The starting design is a 66-residue helical minibinder set against a RES domain-containing protein from Acidobacteriota.

Target: MDNGLEEKAERLLDTFGLKQGAKLLKPEAEEFAPPSNASEQFNYFNIEWHIIPSAEAVPLDNAYFARFYPMAARDFANQREHGLSYREEIFRGHSKHQGQVIGVEVTQKPCYLPGNRQFYGTRYGFDATADPFAIYLGRAGITNGTRYAHNYLSLREFVRVVNEDWRARNLLPRGYRVTVCPPAIFNLVGTIFHSEWSETETLELGFYRDEQGNATCYAVGSNAPGDFSYINEVKGETEWSLTGFRVALVPE

Starting design: MTEEEKEIRRMAKQVRKEARKRGISAIVYMQILYQEGMKELPKLIDRYAEKEGMPVIEAYRKFLKD

This is the structural model for those sequences.
């Protein structure tokens, strides 16, 4: 029930037409408990806890694909003339987290300010010039005070810095790590719980690590309402002024 | 209209046309082009935004919306 998980579960049951008592979590995830000393940190960093429904409750089938990835489904039907990812690639990233509890930074997508300075937009107490992760960006050598125009390499260092500090301070749930929000989590959480993320015309980087430990970076999300389905692999050194990122806490 | 703005409008027209064929926003299509090495238009738009003192997203909207 902590962190609004009961409310999230109820919304998922309703969204997917599931009966009361449907098992949304794997047994090991039912023991989820964030460190008691970390609640103030999670509030400060705007971290929400979310359930990624189990495969038994919400199978990743053609109906799911058509509902949550309509642009990719359309691209697939049109013989892949775009650089959009395929159904199989998308589902592989999603299935890794089915039945888990995931932390997601729910900061509304920021907008640019005059002079090309960026900030995260406000939601629930953020101001236009404050970024709670700014100190970690600085430690990672990112001194321009923005969430935009980064690449995989710079964000990998940022993630390393955050993990190092939060582990040293016992602020991570057991077996969890900080990452740049995986594409499948951005899509699911944004679509069901945070439709306002589609109100800007910006993208976000997303990280995925396969079973062999190979890392892949994606640009995710569209700027148009209901357009969370964009996903495309990007090169590690690629950065763009309209591509930002958000943080997630995932099981290792 | 300046020669730079004329060139941006010419390039943006082609990007909008191609994005429409793909069923994605022109700004999303620009991300695809950028990562494939097509950086000229993004650089021109970024420079235009700086020169005009406007937010970068507004400059992209100016040339790529519609």

All structures and outcomes here are computed, not measured, and real binding may differ.

The binder's second helix lies across the target, with I27, M30, Q31 and Y34 around the target's loop residue W240, and V28 and I32 against its strand residue Y230. From the binder's fourth helix, I57, Y60 and R61 reach the target loops carrying E201 and L242. Each variant is compared with the baseline, the best design so far, and every swap is in the binder.

Q: Assuming the Q31H/Y60E variant were built, would it beat the starting design at binding the target?

A: Probably not; it is predicted to fall far short. In the baseline, Q31 rests against target L203 and W240, while Y60 hydrogen-bonds to W240 and covers it and L242. The variant cannot be placed reliably. Trading an aromatic ring for a charge on this nonpolar patch is a plausible cause, though the histidine may contribute.

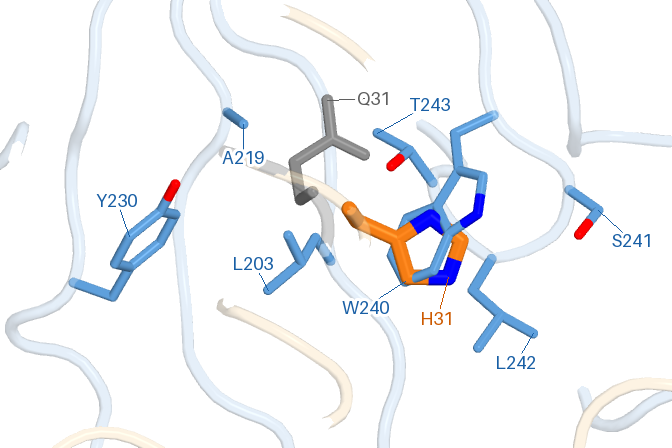
Q31H laid onto the earlier pose near target L203 and W240, with the old side chain gray, the new one orange and target residues blue. In every panel, a dashed line is a polar contact in that particular model; some don't hold up in repeat predictions, and the text doesn't count them.

Q: How does predicted affinity change with R22H?

A: It holds about steady, and the baseline stays. Neither side chain keeps a lasting hold on the target from this first-helix position. Elsewhere, binder Q31 gains target Y230, while I27 loses target W240 and Q35 its backbone hydrogen bond to target E233, with little net effect.

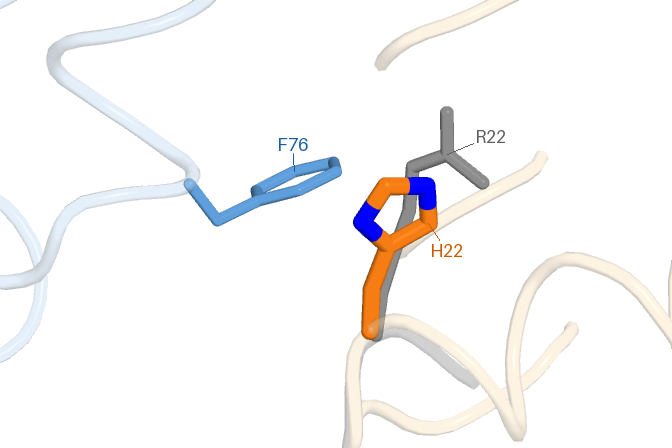
R22H near target F76, with the old binder laid onto the new pose.

Q: Could you tell me whether Y60R improves affinity for the target?

A: No, predicted affinity drops sharply. With the tyrosine gone from target W240 and L242, no dependable pose emerges. Arginine can donate hydrogen bonds, but its flexible, charged side chain is probably a poor substitute for the ring. This single swap shows that position 60 matters in itself.

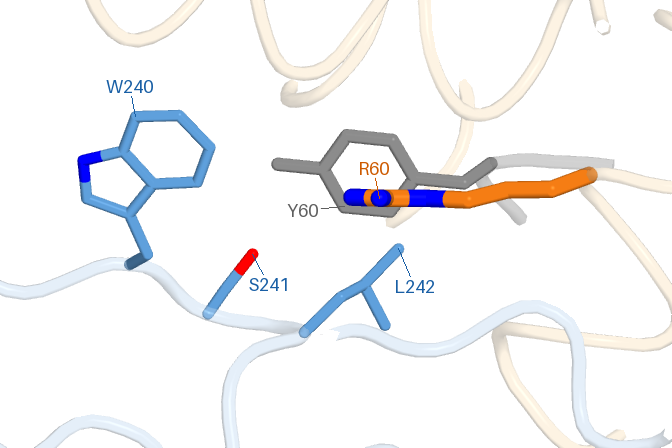
Y60R beside target W240, S241 and L242.

Q: Might Q31R/D46S be expected to bind the target more poorly?

A: Yes, far poorer binding is expected. Q31 sits against target L203 and W240, and D46, in the third helix, hydrogen-bonds to target S241. Arginine may crowd the first site and serine may be too short for the second, but the variant's placement is too uncertain to tell.

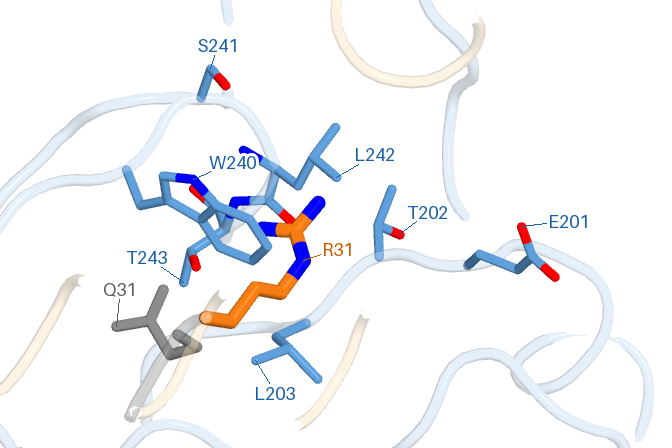
Q31R laid onto the earlier pose near target L203, W240 and L242.

Q: If I27A/R61K were built, would it outdo the baseline?

A: Probably not; it is predicted to fall short. I27 lies against target E201 and W240, and R61 forms a salt bridge with that glutamate. The variant has no trustworthy pose. Alanine removes nonpolar bulk, while lysine keeps the charge but alters its reach, so either could be responsible.

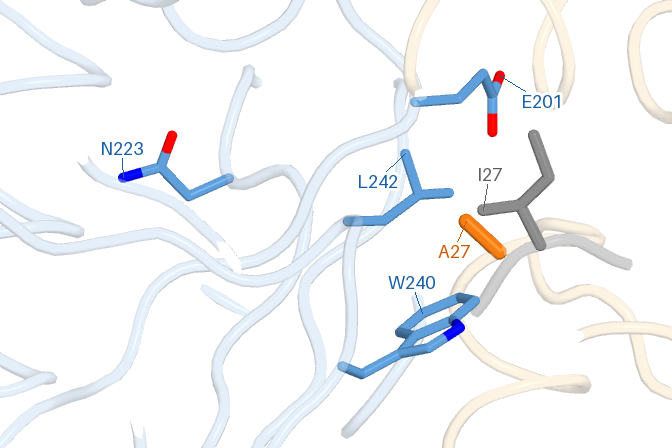
I27A near target E201, W240 and L242.

Q: What happens to predicted affinity with Q35N/K65H?

A: It rises, and this variant becomes the baseline. The shorter N35 keeps the hydrogen bond to target E233's backbone and the contact with V234, though it leaves T238. In the binder's tail, H65 grazes target E201, where K65 had no regular partner. The shorter amide may fit better, but the contacts do not clearly explain the gain.

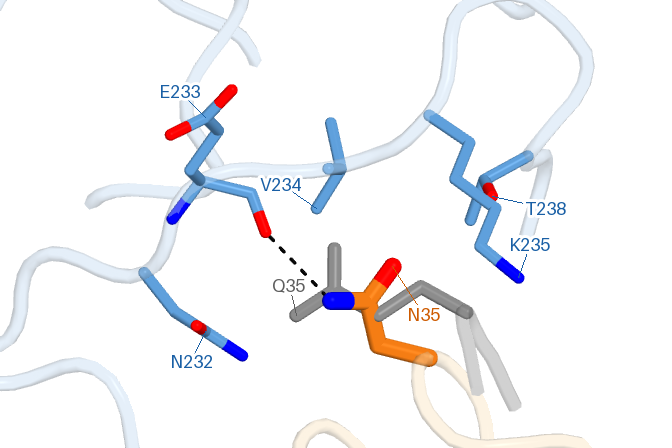
Q35N beside target E233, V234 and T238.

Q: Would you say whether N35V/P55M improves affinity?

A: No, modelled affinity drops steeply. Valine has no amide to reproduce N35's hydrogen bond to the target backbone at E233. Methionine replaces a loop proline that only brushes target Y112 and L113 but may stiffen the approach to the fourth helix. Either loss could explain why no convincing pose is found.

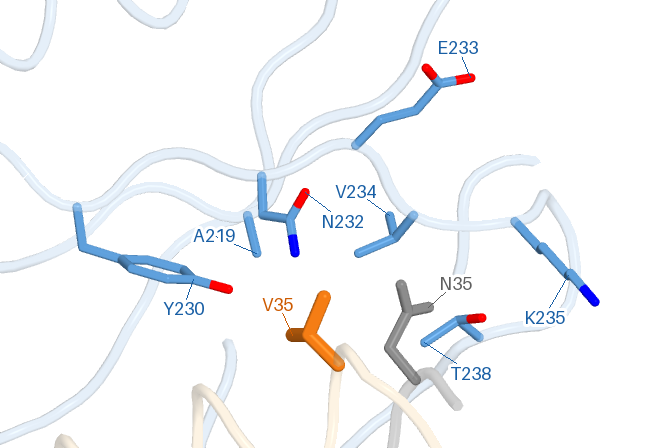
N35V beside target N232, E233 and V234.

Q: Should Y34L/Y60W be expected to bind more poorly?

A: Yes, much poorer binding is expected, with no reliable placement. Y34 lies along target T238, E239 and W240 and hydrogen-bonds to E239's backbone, which leucine's side chain cannot do. Tryptophan keeps position 60 aromatic but may be too bulky against target W240 and L242. The pair leaves each swap's share open.

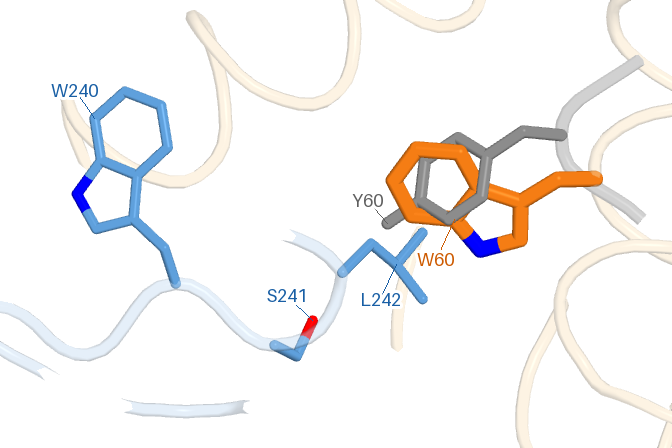
Y60W beside target W240, S241 and L242.

Q: Assuming I32A/R61S were made, would it beat the baseline?

A: Probably not; they are predicted to be about even, so the baseline stands. A32 only skims target Y230, on which I32 leans, and S61 gives up the salt bridge to target E201. Binder I57 gains target T202. Both old contacts appear dispensable, the salt bridge perhaps because water competes for such charges.

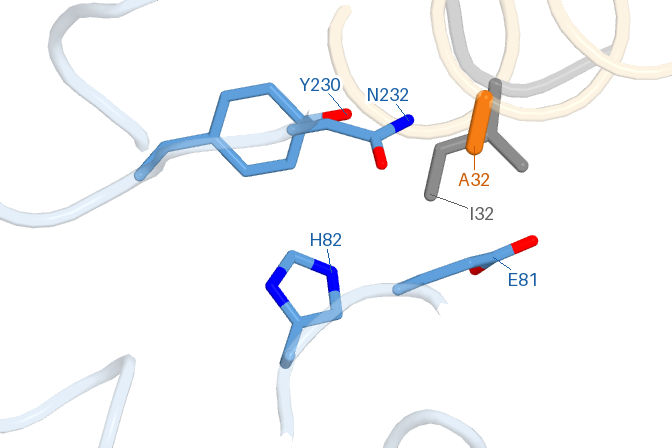
I32A near target H82, Y230 and N232.

Q: What change in predicted affinity results from N35Q/P55S?

A: It falls. Q35 keeps the same contacts with target E233 and V234, and S55 sits more firmly on target Y112 than proline does, so the contacts do not account for the decline. A longer amide or a looser loop could cost more to hold in place.

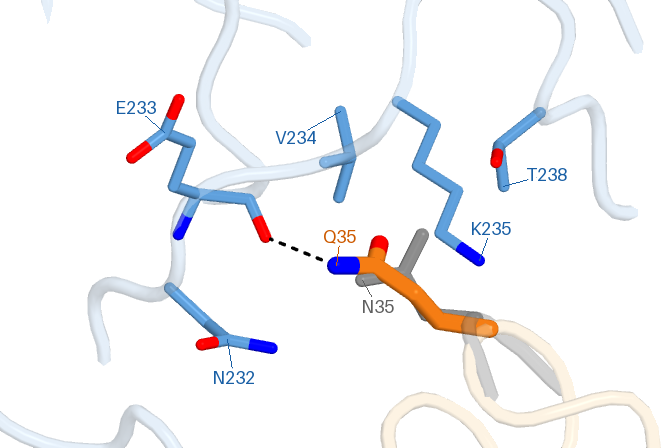
N35Q beside target E233, V234 and T238.

Q: Could you tell me whether V28W/P42M improves affinity?

A: No, computed affinity drops. W28 keeps valine's partner, target Y230, and adds M71 and N223. In the third helix, M42 settles onto target W240, which proline hardly reaches. However, binder Q31 loses a hydrogen bond to target N232, suggesting that added bulk can disturb the fit even as it makes new contacts.

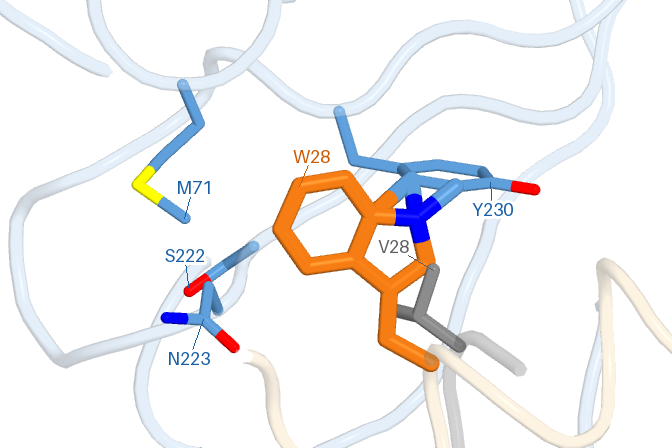
V28W near target M71, N223 and Y230.

Q: Might I27A/N35Q bind the target more poorly?

A: Yes, far poorer binding is expected, and the pose is uncertain. Alanine trims the side chain lying on target E201 and W240, while glutamine lengthens the amide at target E233. Each swap has already appeared in a weaker variant, which casts suspicion on both without separating them.

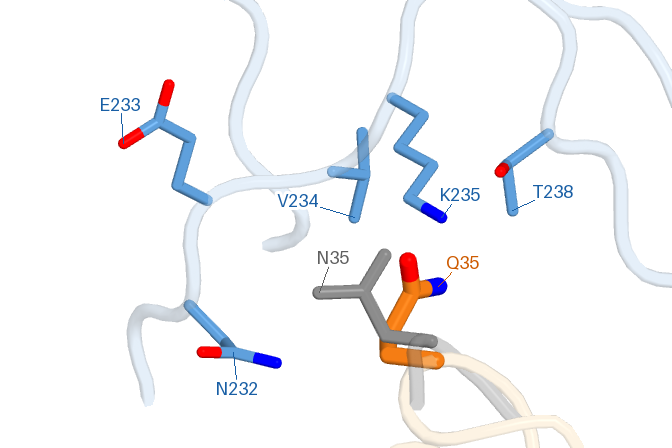
N35Q near target N232, E233 and V234.

Q: If R22W/I57L were built, would it bind better than the baseline?

A: Most likely, yes; predicted binding improves, and both swaps are carried forward. R22 only grazes target D75, whereas W22 rests on Q79 in a target helix. L57 keeps isoleucine's contact with target L242 and exchanges C111 for Y112, T200 and T202. The broad ring, leucine's different branching, or both may improve the fit.

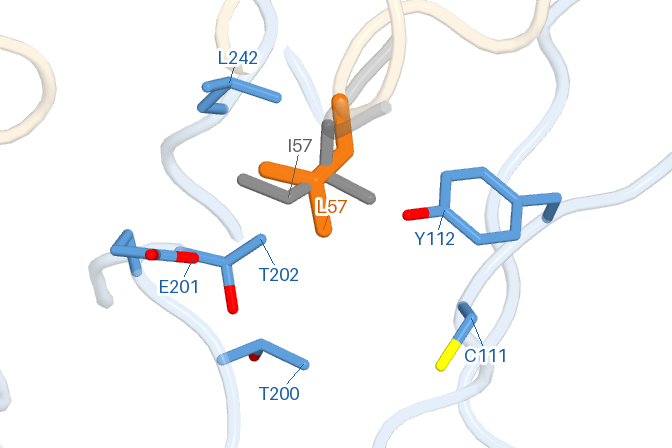
I57L among target Y112, T200, T202 and L242.

Q: How does predicted affinity respond to L57S/E58Q?

A: It falls a long way. Serine makes only glancing contact with target Y112, N116 and L242, and binder R61 loses its salt bridge to target E201. Position 58 has no consistent target partner before or after, so the loss of leucine's nonpolar bulk is the likelier cause.

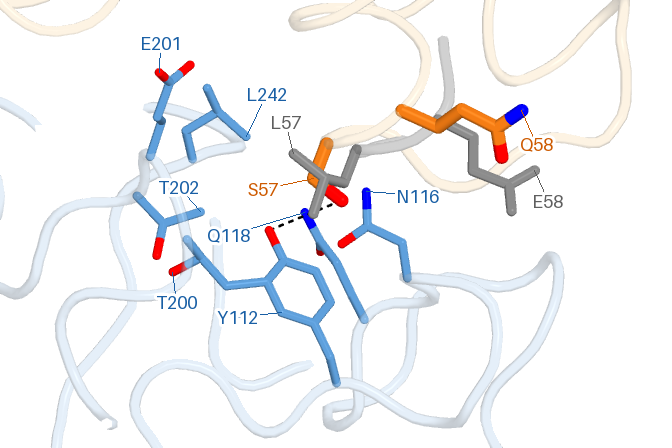
L57S/E58Q near target Y112, N116, T200 and L242.

Q: Would you tell me whether S25E/L57R improves affinity?

A: No, predicted affinity drops greatly, and no credible pose remains. Loop residue S25 hydrogen-bonds to target N223 through its backbone, which glutamate could in principle preserve. Arginine puts a long, charged side chain where leucine nestles against target Y112 and L242. That looks more disruptive, although neither swap is tested alone.

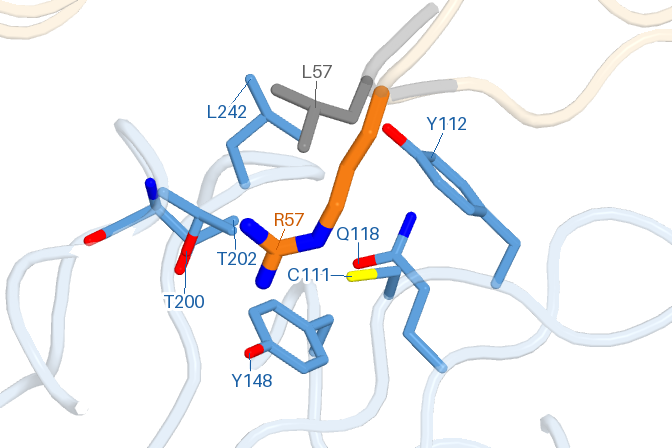
L57R laid onto the earlier pose near target Y112, T200, T202 and L242.

Q: Might Y34V be expected to bind more poorly?

A: No; it is predicted to bind better, and it becomes the baseline. Valine gives up tyrosine's contacts with target T238 and E239, including the hydrogen bond, but stays on W240. Binder N35 now reaches target T238 and I27 regains target W240, while I32 leaves target Y230. The smaller side chain may let its neighbours settle closer.

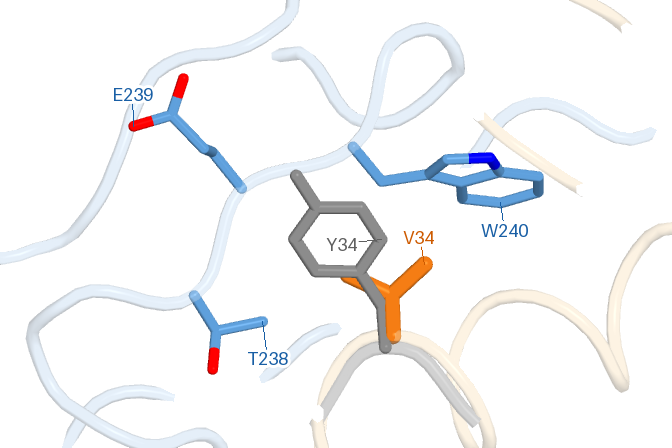
Y34V beside target T238, E239 and W240.

The best design overall carries R22W/Y34V/Q35N/I57L/K65H. It is predicted to bind far better than the start, with a confidently modelled interface.

Final design: MTEEEKEIRRMAKQVRKEARKWGISAIVYMQILVNEGMKELPKLIDRYAEKEGMPVLEAYRKFLHD

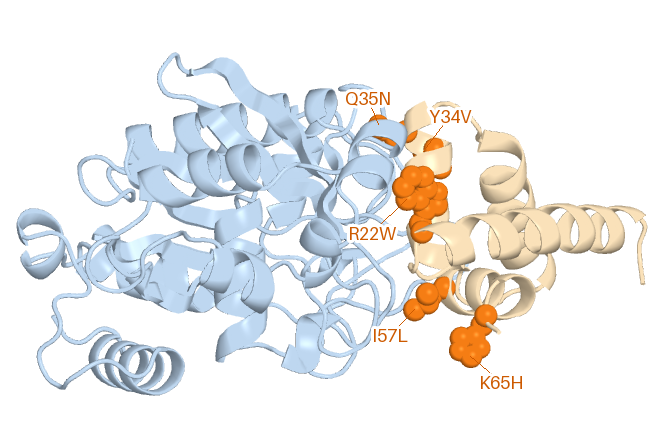
The final complex, with the target pale blue, the binder pale orange and side chains that differ from the start as orange spheres.

The predictions favor a binder that surrounds target W240 and L242 with closely fitting, mostly nonpolar side chains: I27, M30, a compact valine at 34, leucine at 57 and tyrosine at 60. Binder V28 and Q31 cover target L203 and Y230, and W22 now meets target N78 and H82. Polar binder residues complete the fit, with Q31 hydrogen-bonding to target Y230 and N232, N35 to target T238 and the backbone of E233 and K235, and D46 to target S241.

Only the preferences at binder positions 34 and 60 rest on single swaps; the others are inferred from pairs or contacts. With that caution, the predictions argue against replacing Y60 or Q31, shrinking I27, putting a polar or charged residue at 57, lengthening or removing the amide at 35, and adding bulk at 28 and 42 together. Binder I32 and R61 look more forgiving. Against this target, the shape of a side chain appears to matter more than how much it touches.